Client: A phenylalanine on a helix, flanked by charged residues, marks this site on the ribosomal protein eL8/eL30/eS12/Gadd45 domain-containing protein of Staphylococcus felis. The binder is an antibody Fv.

Target: MNHQSFLNFLGIAMRAGKVKTGEAVILTELKKKQLKLVLIAKDASKNTQHQMINKCNTYQIPYRIVCDRFELGNALGKSARVNVGITDQGFAKKLISMIDE

Starting Fv: VH: DVQLQESGPSLVKPSQTLSLTCSVTGDSITSDSWSWIRKFPGNRLEYMGYVFSDGSARYNPSLKSRISITRDTSKNQYYLDLNSVTTEDTATYYCANFHQEYWGQGTLVTVSA VL: DIVLTQSPATLSVTPGNSVSLSCRASQSVGKDLHWYQQKSHESPRLLIKAASTRASGIPSRFSGSGSGTDFTLSINSVETEDFGMYFCQQMSKFPITFGGGTKLEIK

The two are predicted to dock like this:
Amino acid sequence: MNHQSFLNFLGIAMRAGKVKTGEAVILTELKKKQLKLVLIAKDASKNTQHQMINKCNTYQIPYRIVCDRFELGNALGKSARVNVGITDQGFAKKLISMIDE
Amino acid sequence: DVQLQESGPSLVKPSQTLSLTCSVTGDSITSDSWSWIRKFPGNRLEYMGYVFSDGSARYNPSLKSRISITRDTSKNQYYLDLNSVTTEDTATYYCANFHQEYWGQGTLVTVSA
Amino acid sequence: DIVLTQSPATLSVTPGNSVSLSCRASQSVGKDLHWYQQKSHESPRLLIKAASTRASGIPSRFSGSGSGTDFTLSINSVETEDFGMYFCQQMSKFPITFGGGTKLEIK
């Protein structure tokens, strides 16, 4: 994966209004089936990762563990973020292809 | 109850590698990220870096390539290696979990000829 | 790097009085600002997380406020066990940084 290209594209998704952050917000959007992808920071605790993964599996939403919280936050123009939700299928598919490449 | 305990030498010569161990009890080190923090004479604190739950690490750029933070999950321990030390590395070294809810007691390391 | 400036450097107080300690960030840290206490010969102790949330076991006489760049730690009715060093810390941007500290001492 080209790290900078991925983070730049994540920033584009944020500016397009297709990104949600915050655990409570992401859990709410998962329940509504409004998320198409969840990104989880590699430096989140094992318990935090497992809890989010379990929720994604429950609502059948794809997830990827990628980057650290400071990289994710900076790409969004925000402070550190351990969870990032993508609300648009097109952005989600492109981000997944960049991670899996 | 989570407890952290630093161990290692109290005296290191310039140009050598400072190696410290943090022993964690009361929780698995795979359940969190774990930090090294040091306090210089004069009460200045520096966050040195942390090791993630997957064993990868991130380091303060101020330490450049001198720092390595690693772990041994079978011993429930994580480690600090700081290469090419100078007297400016004299400090009290602390281990702590990522959000610093738990701290070790601290160990003073003096770098002197 | 985000610089945290704490003032005053030293604060002398008679037990029973109240005090406020200041922390100012060189750029916004949102609410990702944390306060630690360190007494002589002890390790630091987390007091306040996320600007205003008391950590477990911290007495209600400690409170935090602020967001962005300006933060305050307040101690109502200072007790003798409160004397020592107080540090702020930001975790908004890497590297994580600390303020230079405020020493709280008996008047």
């Amino acid at each position: 994966m080209n790290h900078q290209s991925f983070l730049n594209f994540l920033g584009i998704a944020m500016r397009a209004g297709k990104v949600k952050t915050g655990e409570a917000v992401i859990l709410t959007e998962l329940k509504k089936k409004q998320l198409k992808l969840v990104l989880i920071a590699k430096d989140a605790s094992k318990n935090t990762q497992h809890q989010m993964i379990n929720k994604c599996n429950t609502y059948q939403i794809p997830y990827r563990i990628v980057c650290d919280r400071f990289e994710l936050g900076n790409a969004l123009g925000k402070s550190a973020r351990v969870n990032v939700g993508i609300t648009d299928q097109g952005f989600a598919k492109k981000l997944i292809s960049m991670i899996d490449e | 109850d989570v407890q952290l305990q630093e161990s290692g030498p109290s005296l290191v010569k310039p140009s050598q590698t400072l190696s410290l161990t943090c022993s964690v009890t009361g929780d698995s080190i795979t359940s969190d990220s774990w930090s090294w923090i040091r306090k210089f004479p004069g009460n200045r604190l520096e966050y040195m870096g942390y090791v993630f739950s997957d064993g990868s690490a991130r380091y303060n750029p101020s330490l450049k390539s001198r720092i390595s933070i690693t772990r041994d999950t079978s011993k429930n321990q994580y480690y600090l290696d700081l290469n090419s030390v100078t007297t400016e590395d004299t400090a009290t070294y602390y281990c702590a979990n990522f959000h610093q809810e738990y701290w070790g007691q601290g160990t003073l390391v003096t770098v002197s000829a | 790097d985000i610089v945290l400036t704490q003032s005053p450097a030293t604060l002398s107080v008679t037990p029973g009085n109240s005090v406020s300690l200041s922390c100012r960030a060189s750029q916004s840290v949102g609410k990702d600002l944390h306060w630690y206490q360190q007494k002589s010969h002890e390790s630091p102790r987390l007091l306040i997380k996320a600007a205003s949330t008391r950590a477990s076991g911290i007495p209600s006489r400690f409170s935090g406020s602020g967001s962005g760049t300006d933060f305050t730690l307040s101690i109502n009715s200072v007790e003798t066990e409160d004397f020592g060093m107080y540090f702020c810390q930001q975790m908004s941007k890497f590297p994580i940084t600390f303020g230079g500290g405020t020493k709280l001492e008996i008047k």

Consultant: All structures and outcomes here are computed rather than measured, so real binding may differ. Numbering is sequential along each chain. HC and LC mark the antibody's heavy and light chains, and unmarked residues are the target's.

Client: HC S31 only grazes S45, K46 and N47. What does HC S31G do?

Consultant: Predicted binding is essentially unchanged, so the baseline, our best design so far, stays. Glycine still brushes K46, and the serine apparently contributes little in this design.

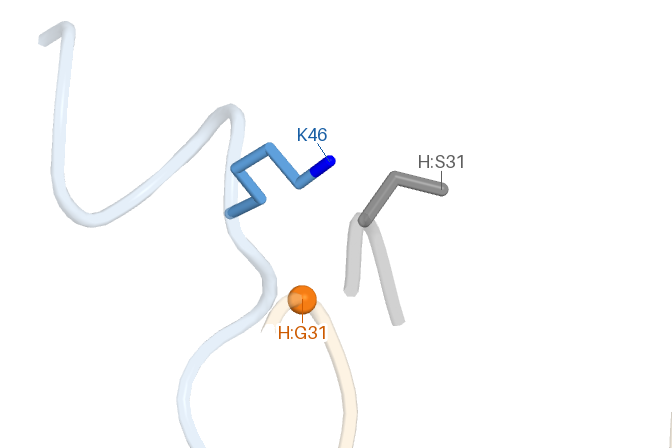
HC S31G near K46, with the old side chain gray, the new one orange and target residues blue. In every panel, a dashed line is a polar contact in that particular model; a bond that most other predictions lack is treated as absent in the text.

Client: HC R58 forms a salt bridge with D68 and touches F70, while HC F98 rests against R69 and F70. What about HC R58S+F98M?

Consultant: It comes out far behind in the prediction, with no reliable pose. Losing the charge pair, the aromatic ring or both could be responsible.

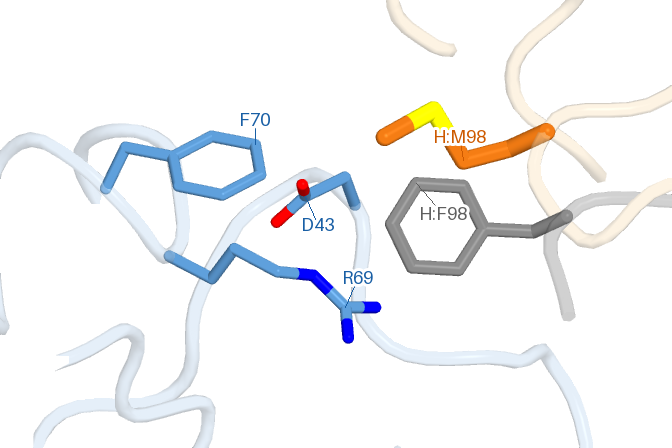
HC F98M with D43, R69 and F70.

Client: LC F94 also lies against F70. How does LC F94L fare?

Consultant: Predicted binding is sharply reduced, and the antibody's placement becomes uncertain. Leucine is still hydrophobic, so F70 probably needs a broad aromatic partner here.

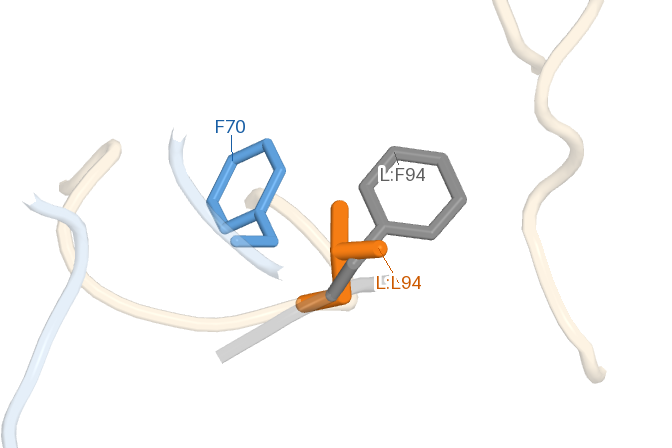
LC F94L beside F70.

Client: And HC S33R, where serine hydrogen-bonds to the D43 backbone?

Consultant: That is computed to be strongly unfavorable, with no dependable binding mode. A long, positive arginine may fit poorly in a serine's space near R69.

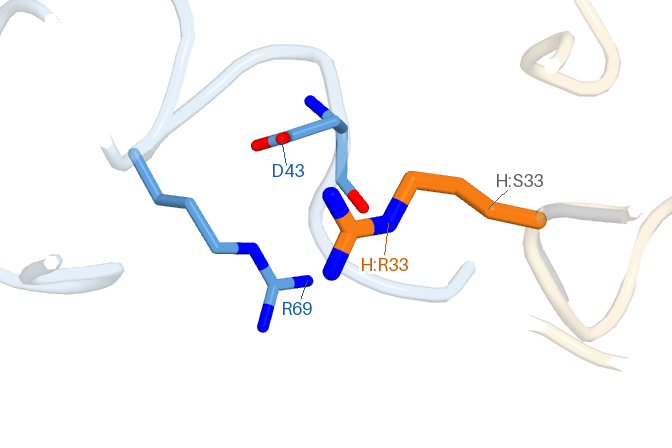
HC S33R laid onto the baseline's pose, with D43 and R69.

Client: HC F52, in CDR-H2, contacts K42, D43 and D68. What happens with HC F52L?

Consultant: It comes out ahead in the prediction and becomes the baseline. Leucine keeps the K42 and D68 contacts, while HC D54 now leans on K42 and HC F98 on D43. A smaller side chain may let its neighbors settle closer.

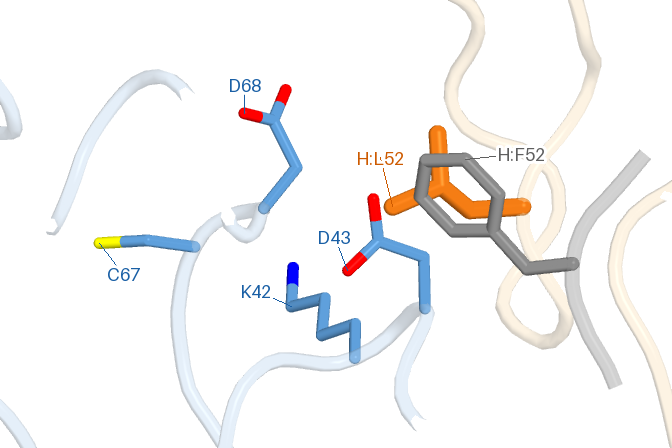
HC F52L among K42, D43, C67 and D68.

Client: HC F98 now touches D43, R69 and F70, and LC F94 touches F70. What about HC F98W + LC F94W?

Consultant: Predicted binding is reduced. Both tryptophans reach F70, but HC W98 loses D43, and HC H99 loses its hydrogen bond to R69. This mutant alone cannot separate the two replacements.

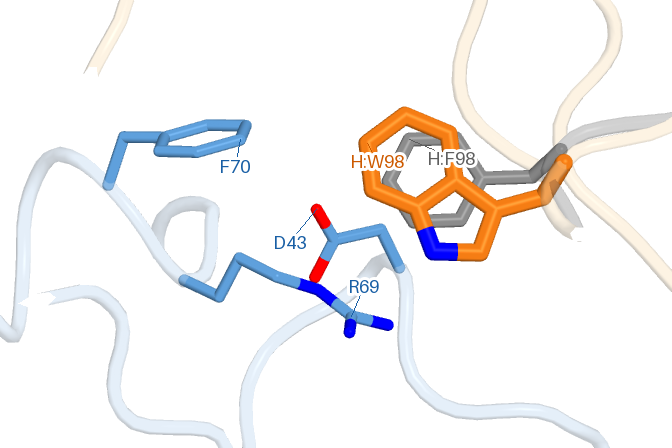
HC F98W with D43, R69 and F70.

Client: HC D54 makes a salt bridge with K42. How does HC D54Q do?

Consultant: It is computed to be unfavorable. Glutamine touches K42 without the charge pairing, and HC F98 leaves D43. The extra length may be the difficulty.

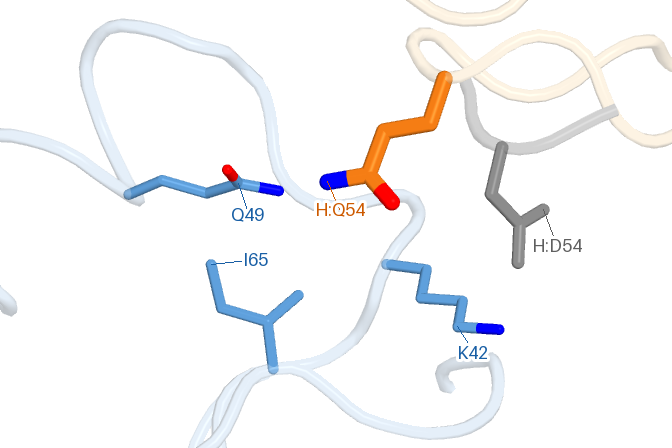
HC D54Q with K42, Q49 and I65.

Client: And HC D54W+H99D, replacing the partners of K42 and R69?

Consultant: This mutant falls far behind in the prediction and cannot be placed reliably. Tryptophan's bulk near K42 is one possible cause, and losing the histidine is another.

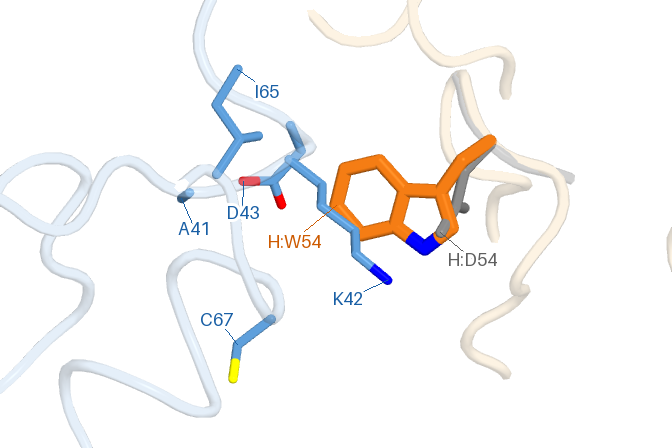
HC D54W laid onto the baseline's pose, with A41, K42, D43, I65 and C67.

Client: What does HC D54P do at that same K42 contact?

Consultant: Predicted binding is about unchanged, and the baseline stays. Proline makes no lasting target contact, while HC R58 gains one with F70. The salt bridge therefore looks dispensable.

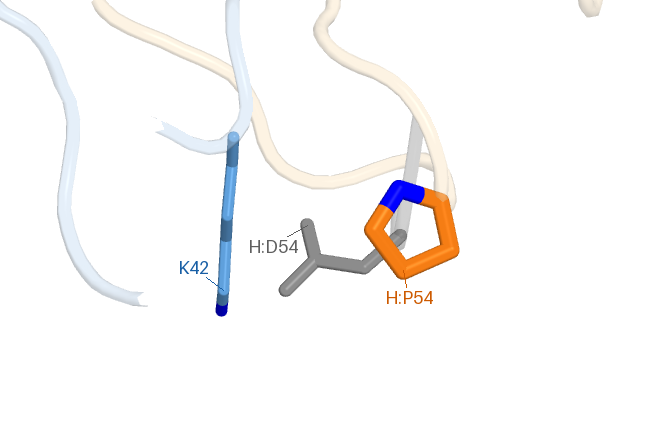
HC D54P near K42.

Client: What about LC F94W alone, against F70?

Consultant: It is computed to be favorable and is carried forward. The larger ring probably covers F70 better. HC R58 also meets F70, and HC S53 hydrogen-bonds to the K42 backbone. The bond from HC H99 to R69 disappears here too, so the double tryptophan's setback more likely reflects a poor fit of HC W98.

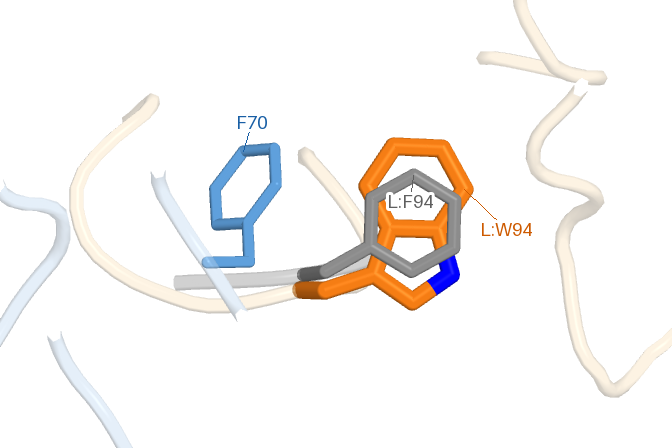
LC F94W beside F70.

Client: HC S33 now just skims D43, and LC S92 shares a backbone hydrogen bond with A80. How does HC S33G + LC S92Y fare?

Consultant: Predicted binding is greatly reduced, leaving no trustworthy pose. Tyrosine might crowd the A80 loop, or glycine might loosen CDR-H1.

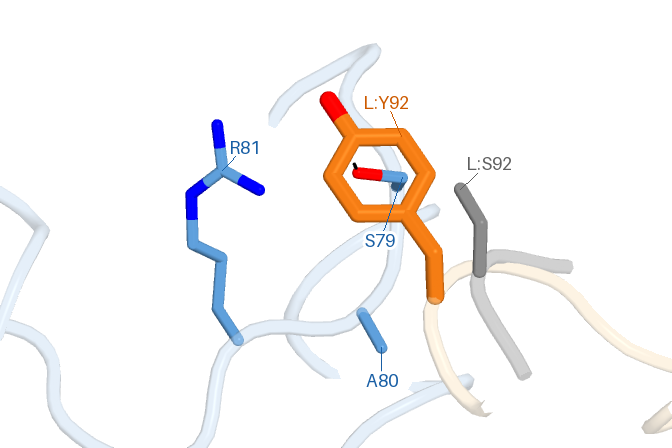
LC S92Y with S79, A80 and R81.

Client: HC D54 still pairs with K42. What about HC D54E?

Consultant: It comes out far behind in the prediction. Glutamate keeps the salt bridge, but HC S53 loses its bond to the K42 backbone. With glutamine behind and proline level, compactness seems to matter more than charge.

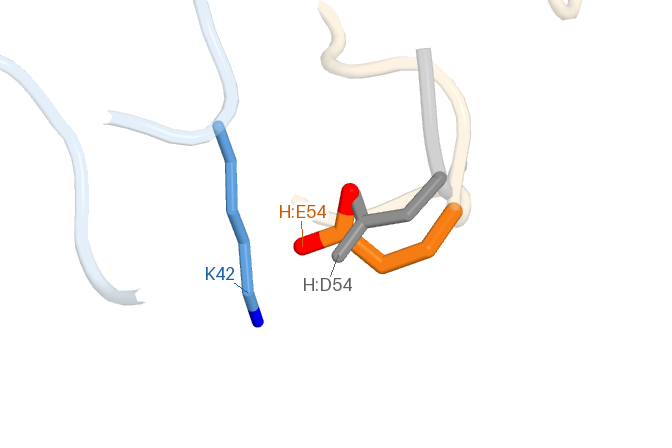
HC D54E beside K42.

Client: LC G30 has no stable contact, and LC S92 bonds to A80. What does LC G30E+S92A do?

Consultant: Predicted binding is improved, and both replacements join the baseline. Glutamate hydrogen-bonds to the side chain and backbone of S79 and forms a salt bridge with R81, while alanine preserves the backbone bond to A80. The new polar contacts plausibly help, though neither replacement is tested alone.

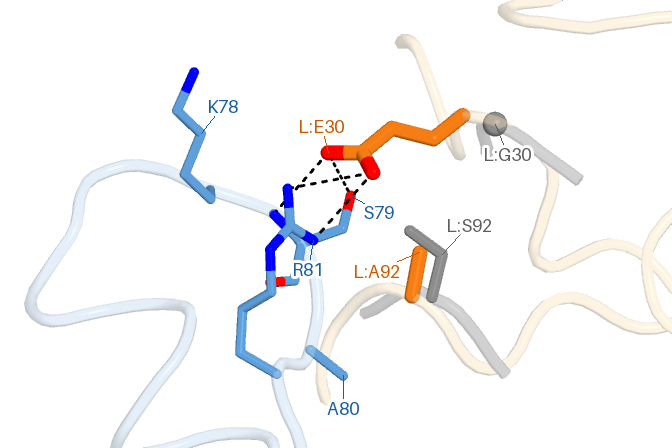
LC G30E+S92A with K78, S79, A80 and R81.

Client: HC Q100, in CDR-H3, makes no consistent contact with the target. And HC Q100G?

Consultant: It comes out ahead in the prediction and is kept. Glycine has no lasting contact either, but among other shifts, K46 gains a salt bridge from HC D27 and a hydrogen bond from HC S31. The effect seems indirect, perhaps through loop flexibility.

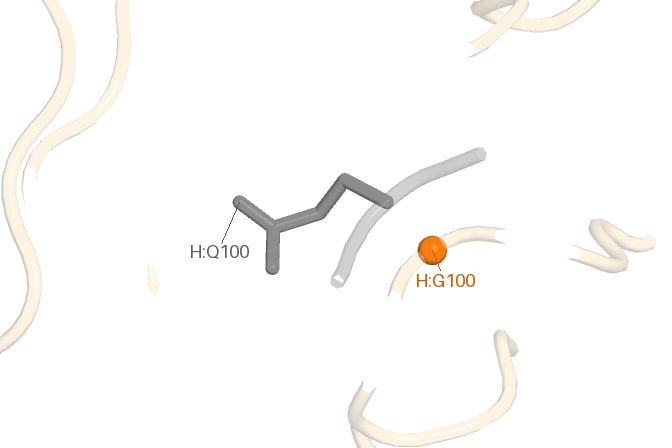
HC Q100G, with no target residue close enough to draw.

Client: HC H99 now touches S45 and hydrogen-bonds to the D43 and S45 backbones. What about HC H99Y?

Consultant: That is computed to be unfavorable. Tyrosine keeps those bonds, touches A44 and R69, and adds a hydrogen bond to R69, so the contacts do not explain the result.

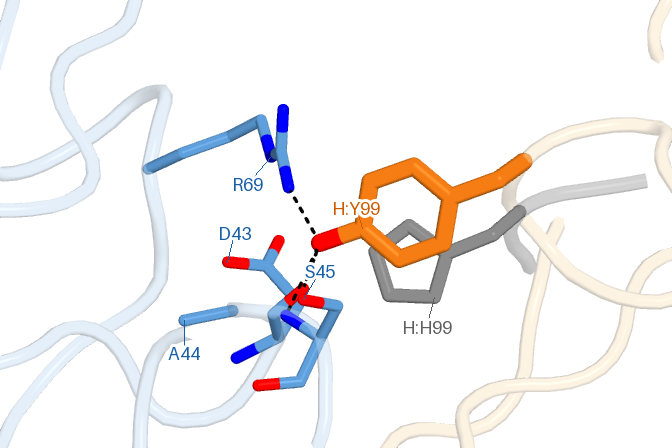
HC H99Y with D43, A44, S45 and R69.

Client: HC R58 pairs with D68 and lies along F70. How does HC R58N do?

Consultant: Predicted binding is greatly reduced. Asparagine hydrogen-bonds to D68 but misses F70, and K46 loses HC D27 and HC S31. Arginine probably supplies both charge and reach, which the earlier serine also lacks.

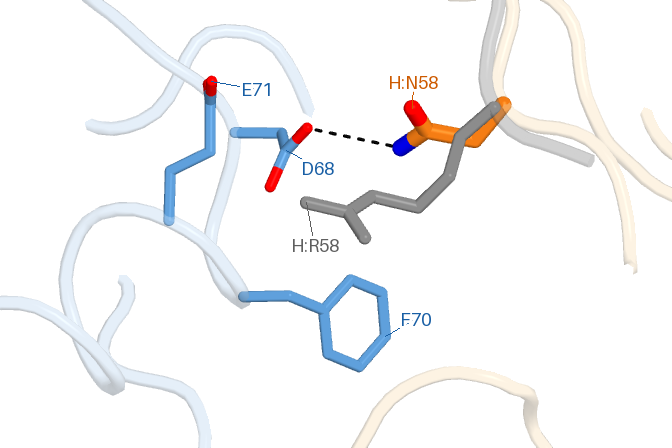
HC R58N with D68, F70 and E71.

Client: LC M91 lightly brushes R69, F70 and A80, and LC W94 covers F70. What about LC M91E+W94E?

Consultant: It is computed to be highly unfavorable. LC E91 gains a salt bridge with R69 and LC E94 still touches F70, but HC R58 slips off that ring. New charge pairs probably cannot repay the loss of nonpolar cover around F70, though either replacement could contribute.

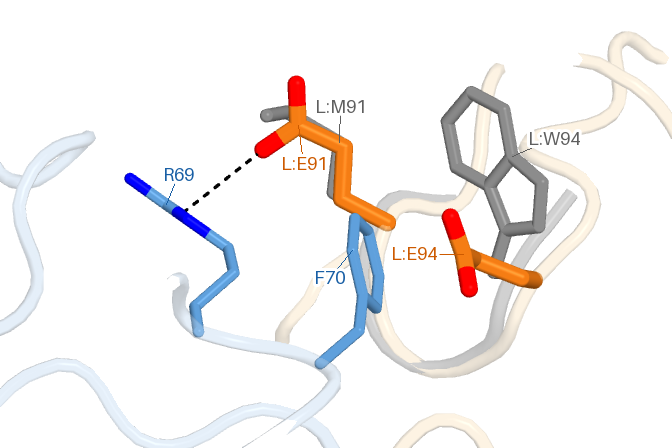
LC M91E+W94E with R69 and F70.

Client: HC S53 now only grazes K42. What does HC S53G do?

Consultant: It comes out about level in the prediction, so the baseline stays. Glycine makes no persistent contact, and HC L52 picks up K42. The hydroxyl appears to matter little here.

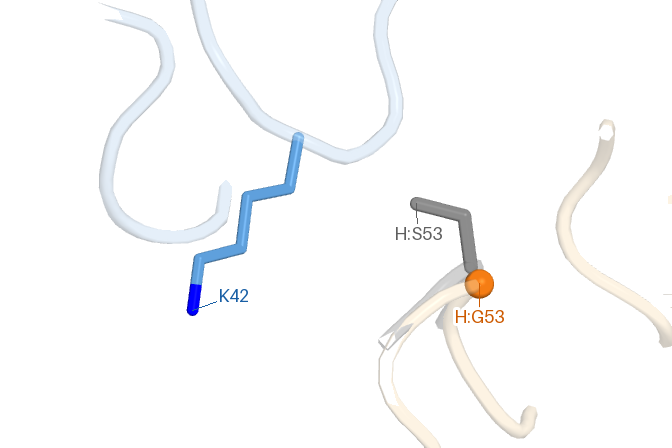
HC S53G near K42.

Client: Which design is best overall?

Consultant: The one carrying HC F52L+Q100G and LC G30E+S92A+F94W. It comes out far ahead of the start in the prediction, with a confidently modelled interface.

Its sequence: VH: DVQLQESGPSLVKPSQTLSLTCSVTGDSITSDSWSWIRKFPGNRLEYMGYVLSDGSARYNPSLKSRISITRDTSKNQYYLDLNSVTTEDTATYYCANFHGEYWGQGTLVTVSA VL: DIVLTQSPATLSVTPGNSVSLSCRASQSVEKDLHWYQQKSHESPRLLIKAASTRASGIPSRFSGSGSGTDFTLSINSVETEDFGMYFCQQMAKWPITFGGGTKLEIK

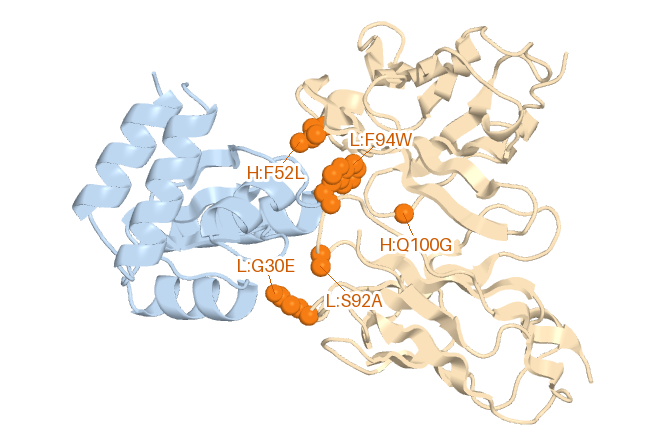
The whole final complex, with the target pale blue, the binder pale orange and side chains that differ from the start as orange spheres.

Client: What does this target want from a binder?

Consultant: The predictions favor surrounding F70 with a large aromatic at LC 94, alongside LC I96, HC Y50 and HC R58, whose long, positive side chain also pairs with D68. Around D43 they favor phenylalanine at HC 98 and histidine at HC 99, with leucine at HC 52 and glycine at HC 100 in support. Acidic residues meet the basic rim, LC E30 at R81 and HC D27 at K46, while the small LC A92 holds A80 through its backbone.

They disfavor shortening HC R58, removing the aromatic ring at LC 94, lengthening HC D54, putting arginine at HC 33, and enlarging the rings at HC 99 or, probably, HC 98. Fit seems to come first, since an extra hydrogen bond or salt bridge does not ensure improved predicted binding.